Replacing Residues in an Antibody Against the Vibrio cholerae Fatty Acid Metabolism Regulator

The target is the HTH gntR-type domain of the fatty acid metabolism regulator protein from Vibrio cholerae serotype O1: KSPAGFAEKYIIESIWNGRFPPGSILPAERELSELIGVTRTTLREVLQRLARDGWLTIQHGKPTKVNQF

The starting antibody Fv, numbered sequentially along each chain, is: VH: EVQLVESGGGLVQPGGSLRLSCAASGFTFSKFFINWVRQAPGKGLEWVGEIGPRVFSYTTHYAESVKGRFTISRDDSKNSLYLQMNSLKTEDTAVYYCARGEAFPGYNGNTYDYEIPWGQGTTVTVSS VL: DIVMTQTPLSLSVTPGQPASISCKSSQSLRSSVFGNRLNWVLQKPGQSPQRLIYEVSNRDSGVPDRFSGSGSGTDFTLKISRVEAEDVGVYYCMQDNRPWTFGQGTKLEIK

Here is the predicted structure of the unmutated complex.
């Protein structure tokens, strides 16, 4: 569907299936955008949305972390 | 073209250890999840575990039957996958295969372009 | 874990006759991102497993068109339109999400 919608679902399903387990660190933006096949700009928007929705923790200068539940 | 070759099998006593290797060629090993699957004599196929590529932080997952005793590792510079088996039990007797996992489809990518090869297997026998 | 259940567990078929193997999963395999990750694998006598069908219905390279796969969700079928002697072996359905799980296998023999 849309690149942003695809990237969002990709990350959420990867969290559920344990490929990005809770408490783990996501890959750097460049690597993750290449993996998912979207632009870094699109990925950045998706990561911000997922962080706002409680899936991730984003801190400036630090790797993005998958929240624990 | 695409090949996976297992080695390192043999006869070992219960409680012993053994390390299996899987050599890969013909594809970009570093981009894939790689799996270990085993088959006990006269039985079906059983998944043992997986290790992810660097982009997934080399995450590992194991079947409950081997958790805590088996460790999967990889060396992307040598296109090699390893299975360290400790505290072996007679029920670990099997042919062990390595098998390439799926590449997750990208937004415009097509995972159907990737072969999923299985190796030829290496035999582990655990008996007194 | 997703349990895969195959029926029948054994088939004895006269050459030239059709064969059909059913596979049911304990959960839907449908994913909008990763597809229906249902595969069919054949292990011929004395050989390692080899994939025949991926994502329900796609034949791998070199697999004869007498093999076809179908189904969706939880119910899947492998059909061989005309069984040949070279088709003997054990057929497994498997899903390749994590953890991989396999059906029990269906042994195909020639009458």
């Amino acid at each position: 569907k849309s690149p942003a919608g695809f990237a969002e679902k990709y990350i959420i399903e990867s969290i559920w299936n344990g490929r990005f387990p809770p408490g783990s660190i996501l890959p750097a933006e460049r690597e993750l955008s290449e993996l998912i096949g979207v632009t870094r700009t699109t990925l950045r928007e998706v990561l911000q949305r997922l962080a706002r929705d409680g899936w991730l923790t984003i801190q400036h200068g630090k790797p993005t972390k998958v929240n624990q539940f | 073209e695409v090949q996976l070759v297992e080695s390192g099998g043999g006869l070992v006593q219960p409680g012993g250890s053994l390390r299996l290797s899987c050599a890969a060629s013909g594809f970009t090993f570093s981009k894939f999840f790689i799996n270990w699957v085993r088959q006990a004599p006269g039985k079906g196929l059983e998944w043992v575990g997986e290790i992810g590529p660097r982009v997934f932080s080399y995450t590992t997952h194991y079947a409950e039957s081997v958790k805590g005793r088996f460790t999967i590792s990889r060396d992307d510079s040598k296109n090699s996958l390893y299975l360290q088996m400790n505290s072996l039990k007679t029920e670990d007797t099997a042919v062990y295969y390595c098998a390439r996992g799926e590449a997750f489809p990208g937004y415009n990518g097509n995972t159907y372009d990737y072969e999923i090869p299985w190796g030829q297997g290496t035999t582990v026998t655990v008996s007194s | 874990d997703i349990v895969m259940t195959q029926t029948p567990l054994s088939l004895s078929v006269t050459p030239g006759q059709p064969a059909s193997i059913s596979c049911k999963s304990s959960q839907s395999l449908r994913s909008s991102v990763f597809g229906n990750r249902l595969n069919w694998v054949l292990q011929k006598p004395g050989q390692s497993p080899q994939r025949l069908i991926y994502e329900v219905s796609n034949r791998d390279s070199g697999v004869p068109d007498r093999f076809s796969g179908s189904g969706s969700g939880t119910d899947f079928t492998l059909k061989i339109s005309r069984v040949e002697a070279e088709d003997v072996g054990v057929y497994y359905c498997m899903q390749d999400n994590r953890p991989w799980t396999f059906g029990q296998g269906t042994k195909l023999e020639i009458k």

Every structure and binding outcome here comes from computation rather than experiment.

Problem: With the starting design as the template, what does heavy F33D/V55M/Y107I plus light S31K do?

Solution: The step is a predicted loss, so the template stays. Heavy D33 forms a salt bridge with target R19, but heavy E50 loses its own. Heavy M55 trades target L35 for E31, heavy I107 drops the tyrosine's hydrogen bond to the target K1 backbone, and light K31 no longer bonds to target E13. The new bridge apparently cannot offset these changes.

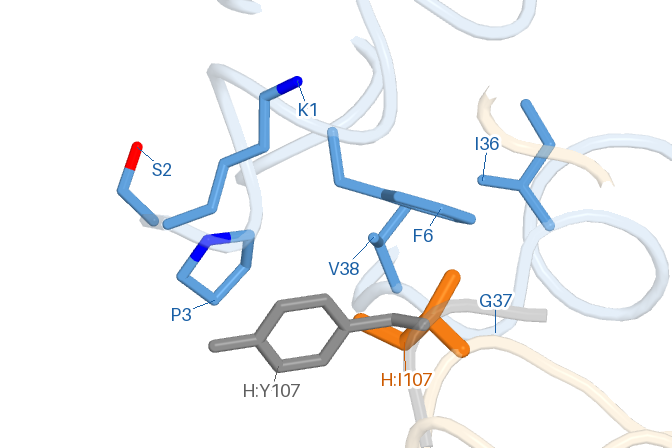
Heavy Y107I beside target K1, P3, F6 and I36, with the old side chain gray, the new one orange and target residues blue. These views use one predicted model apiece and draw its polar contacts as dashes; the text counts only contacts that most of the models share.

Problem: How does heavy T59L with light V33H fare?

Solution: It brings a predicted loss. Heavy L59 rests against target R19 and P21, and light H33 adds hydrogen bonds to target E13 and the F6 and Y10 backbone. The cost may lie elsewhere: heavy F56 leaves target L35, and heavy H61 loses its bond to the target G18 backbone.

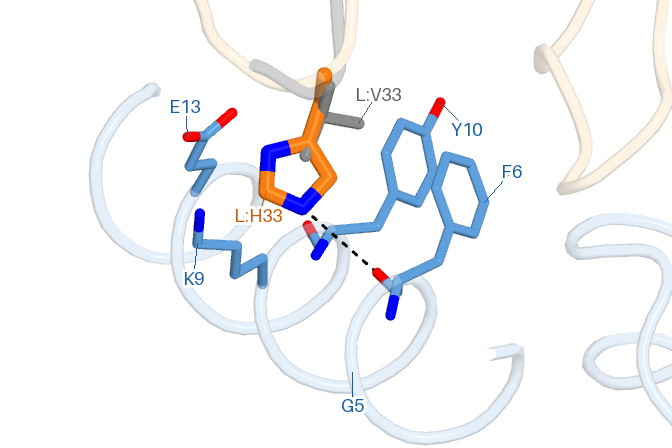
Light V33H beside target F6, K9, Y10 and E13.

Problem: What follows from heavy F56L/F104Q?

Solution: A predicted loss follows. Heavy L56 keeps target F20 and reaches P27 but gives up R19 and L35. Heavy Q104 only grazes target Y10 and R19, where the phenylalanine lay. Flat rings suit arginine's flat tip, so removing both plausibly leaves it poorly covered.

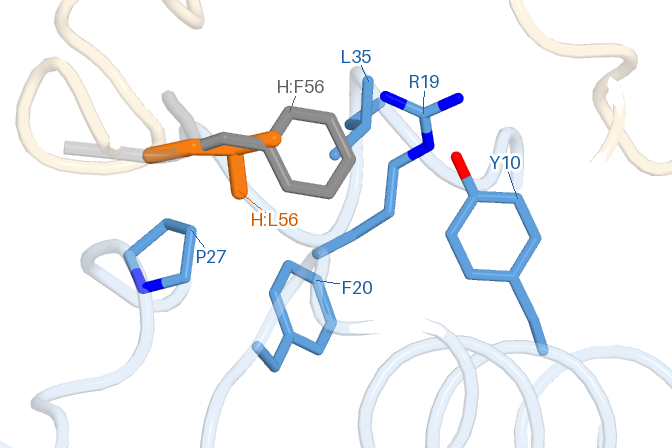
Heavy F56L beside target R19, F20, P27 and L35.

Problem: What about heavy F104M/Y107N?

Solution: This too is a predicted loss. Heavy M104 preserves contact with target Y10 and R19. The small, polar heavy N107, however, loses the packing against target S2, P3 and F6 and the backbone bonds to target K1 and I36, making it the likelier cause.

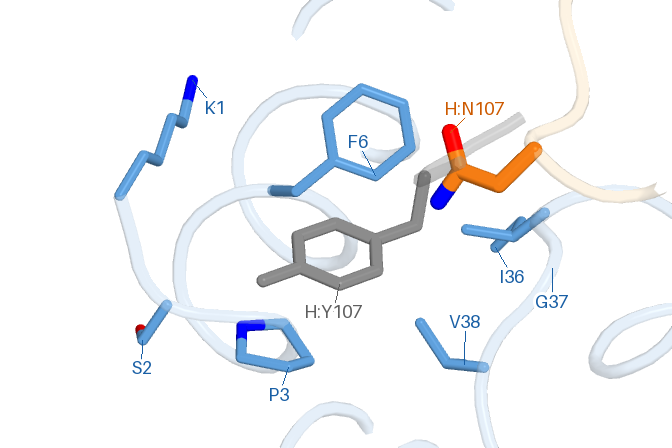
Heavy Y107N beside target K1, S2, P3, F6 and I36.

Problem: What happens with heavy R54Q and light S32Y?

Solution: Predicted binding is about level, and the template stays. Heavy Q54 gives up the salt bridge to target E31. Light Y32 lies against target K1, F6 and K9, where serine made little contact, and adds a backbone hydrogen bond with target E13. The effects may cancel.

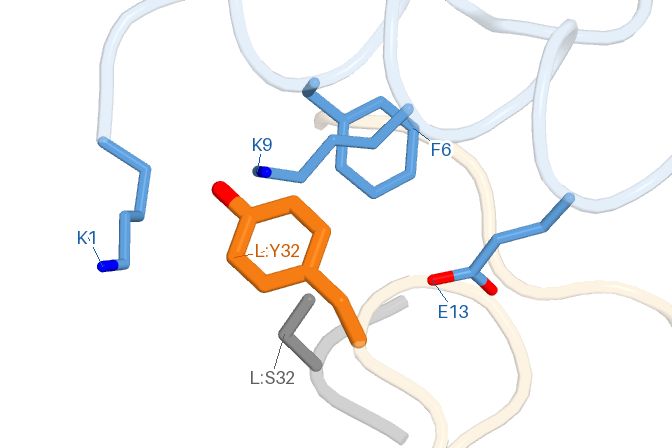
Light S32Y beside target K1, F6, K9 and E13.

Problem: How does heavy G106K with light S32L compare?

Solution: The pair yields a predicted gain and enters the template. Both original residues only skim the target. Heavy K106 now hydrogen-bonds to the target E34 backbone and leans on I36, while light L32 packs against target K9 and E13 and makes a backbone bond with the latter. Longer side chains seem to reach unused surface, including the carbon stems of charged residues, though neither replacement is tested alone.

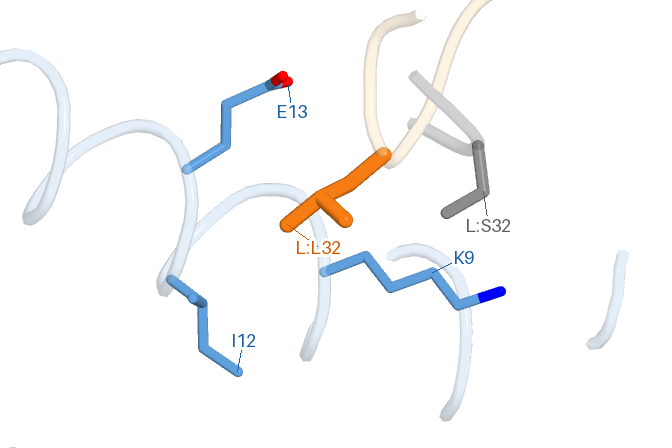
Light S32L beside target K9, I12 and E13, with the old binder laid onto the new pose.

Problem: What does heavy V55I/Y107I with light V33M/N97D do to this template?

Solution: The result is a large predicted loss. Heavy I107 still touches target P3 and F6 but loses the hydrogen bonds to K1 and I36. Light M33 slips off target F6 and K9 toward E13. Heavy I55 adds target P27 and E31, and light D97 makes no lasting contact, so the weakened hold around the target's N-terminus is the likelier explanation.

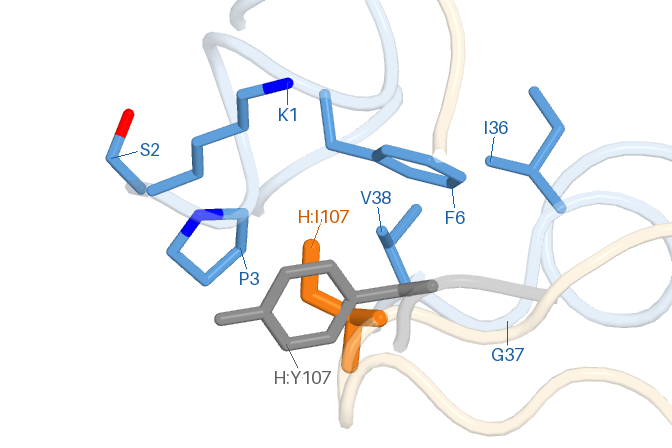
Heavy Y107I beside target K1, P3, F6 and I36.

Problem: What comes of heavy F33W/E50Y/F56D with light S31H?

Solution: It produces a large predicted loss. The complex cannot be modelled reliably, so the new contacts are unknown. In the template, all three heavy residues meet target R19 and light S31 bonds to target E13. Disrupting the arginine's surroundings is a plausible cause.

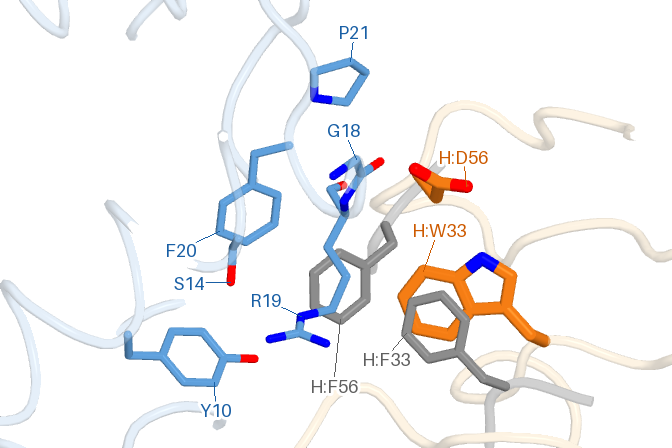
Heavy F56D and F33W with target Y10, R19 and F20.

Problem: How about heavy F56H with light V33F?

Solution: The outcome is a predicted loss. Heavy H56 hydrogen-bonds to target Y10 and the R19 backbone, but heavy E102 loses a salt bridge to that arginine. Light F33 leaves target F6 and Y10 for I12, E13 and W16, suggesting that a ring does not fit where the compact valine sits.

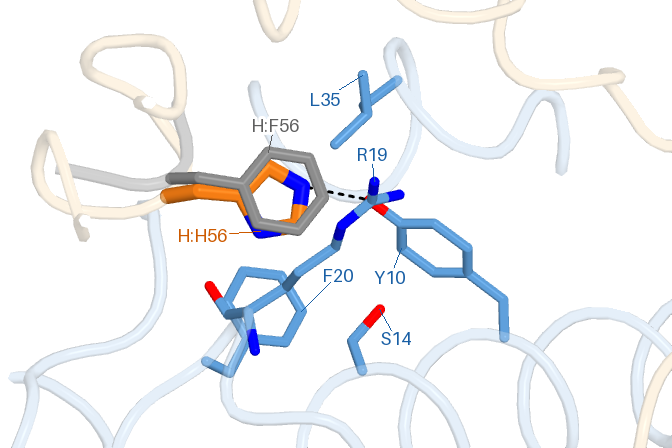
Heavy F56H beside target Y10, R19 and F20.

Problem: What is the effect of heavy F33Y/K106L?

Solution: A large predicted loss results, with no trustworthy placement on the target. Leucine cannot make heavy K106's side-chain bond to the target E34 backbone, and the hydroxyl of heavy Y33 might crowd target R19. Both ideas are inferences from the template alone.

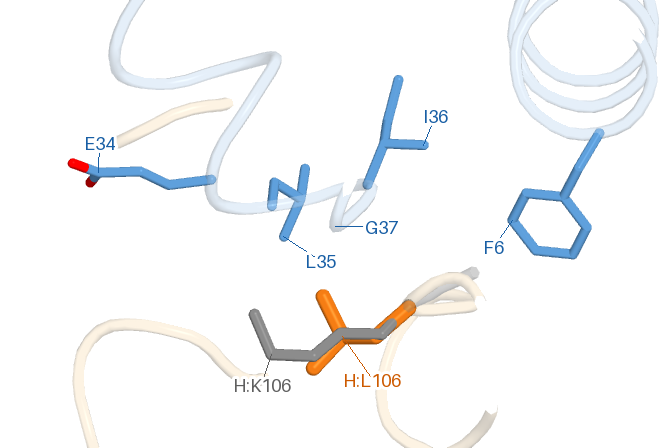
Heavy K106L with target E34, L35 and I36.

Problem: Where does heavy F33D/E50Y/F56W/F104W lead?

Solution: It leads to a large predicted loss. Heavy D33 loses hold of target R19, and heavy Y50 swaps its salt bridge there for a bond to the target G18 backbone. Heavy W56 retains only target R19, while heavy W104 leaves target L32, L35 and I36. Charge pairing and hydrophobic fit both appear to suffer.

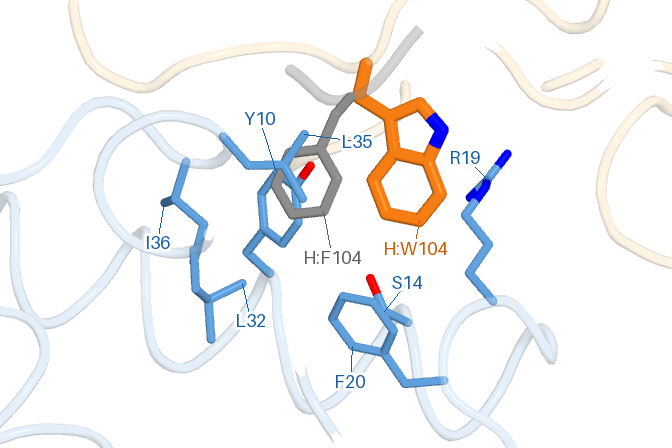
Heavy F104W beside target Y10, S14, R19 and L35.

Problem: What does heavy G101E/F104L change?

Solution: This step gives a predicted gain, and both replacements carry forward. Heavy E101 forms a salt bridge with target R19, where glycine had no stable contact, although heavy E102 loses its bridge. Heavy L104 only brushes the target, whereas phenylalanine packed against target Y10, L32, L35 and I36. A better-placed charge may outweigh that packing, but the two effects are not separated.

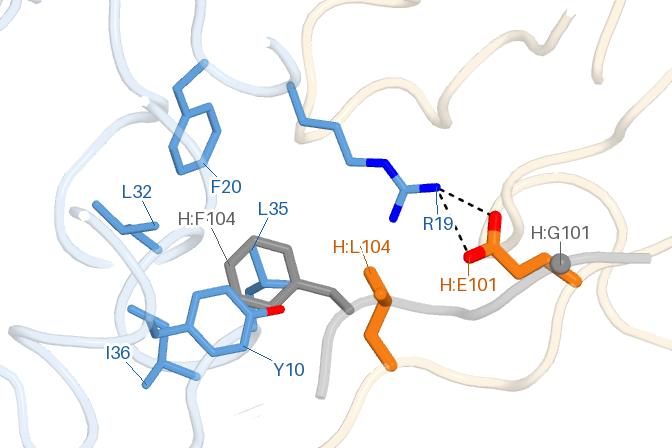
Heavy F104L and G101E beside target Y10, R19 and L35.

Problem: How does heavy V55I/S57G with light R37K/R98K perform?

Solution: It registers a predicted gain and becomes the template. Heavy I55 keeps target P27 and L35 and, one carbon larger, also reaches E31. Light K98 trades a bond to the target N17 backbone for packing against R19, despite their like charges. Heavy G57 and light K37 make no lasting contact. The isoleucine may help, but it also featured in a large predicted loss, so credit stays with the group.

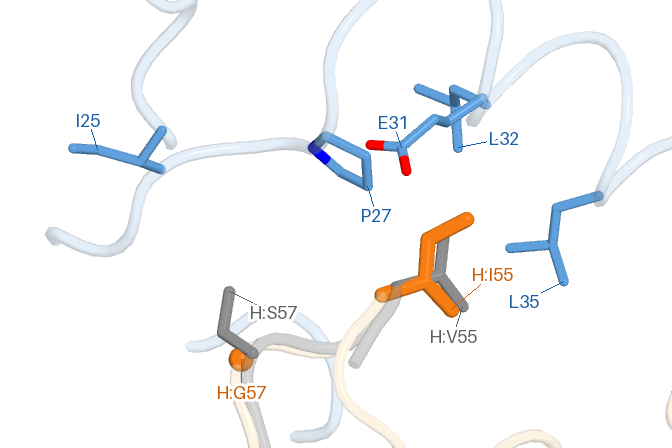
Heavy V55I and S57G beside target I25, P27, E31 and L35.

Problem: What results from heavy T111N with light F34A/D60A/N97L?

Solution: The prediction is essentially unchanged, and the template stays. Light A34 gives up the ring's contacts with target Y10 and E13, while heavy L104 settles against that tyrosine, perhaps compensating. Light L97 just grazes target E13 and N17, and the other two replacements have no stable target partner.

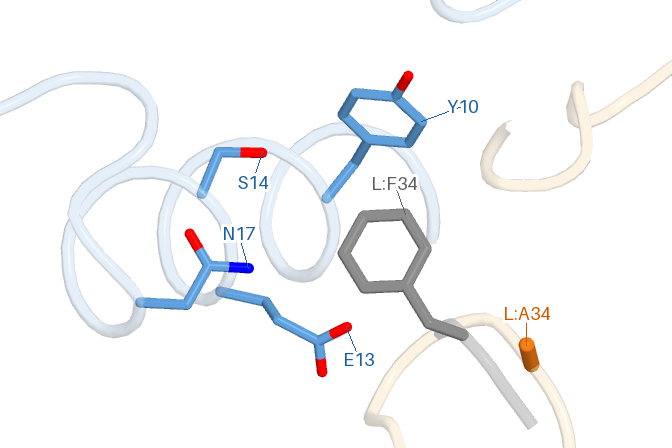
Light F34A beside target Y10, E13, S14 and N17.

Problem: What about heavy E115D with light F34A?

Solution: Predicted binding holds about even, so neither replacement is kept. Heavy position 115 has no lasting contact either way, and heavy L104 again meets target Y10 as the light F34 ring goes. Heavy E50 also loses its bridge to target R19; the contacts do not explain why that costs so little.

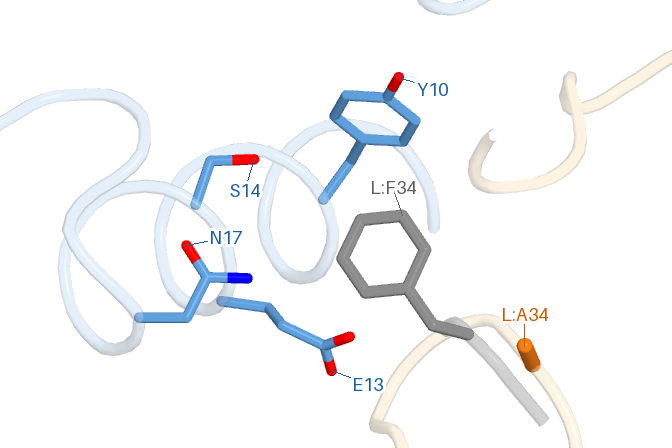
Light F34A with target Y10, E13, S14 and N17.

The best design carries heavy V55I/S57G/G101E/F104L/G106K and light S32L/R37K/R98K. It shows a large predicted gain over the start, with a confidently modelled interface: VH: EVQLVESGGGLVQPGGSLRLSCAASGFTFSKFFINWVRQAPGKGLEWVGEIGPRIFGYTTHYAESVKGRFTISRDDSKNSLYLQMNSLKTEDTAVYYCAREEALPKYNGNTYDYEIPWGQGTTVTVSS VL: DIVMTQTPLSLSVTPGQPASISCKSSQSLRSLVFGNKLNWVLQKPGQSPQRLIYEVSNRDSGVPDRFSGSGSGTDFTLKISRVEAEDVGVYYCMQDNKPWTFGQGTKLEIK

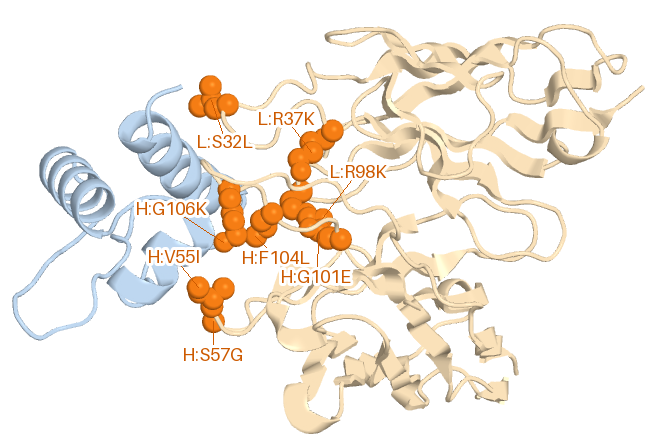
The final complex, with the target pale blue, the binder pale orange and side chains that differ from the start as orange spheres.

The predictions favor surrounding target R19 with aromatic rings at heavy F33 and F56 and acidic side chains at heavy E50 and E101. Along target P27 to I36, they favor a branched hydrophobic residue at heavy 55 and a long hydrogen-bond donor, lysine, at heavy 106. Tyrosine at heavy 107 spans the target's N-terminus and I36. Against the target helix from F6 to E13, the preferred set is a small hydrogen-bonding light S31 with aliphatic light L32 and V33.

Rings at light 34 and heavy 104 appear dispensable. By contrast, every step that replaces heavy F33, E50, F56 or Y107, or light S31 or V33, is a predicted loss, though always alongside other replacements. The predictions therefore favor keeping those residues and extending neighbors that scarcely reach the target, while avoiding new bulk or hydrogen bonds that displace existing contacts.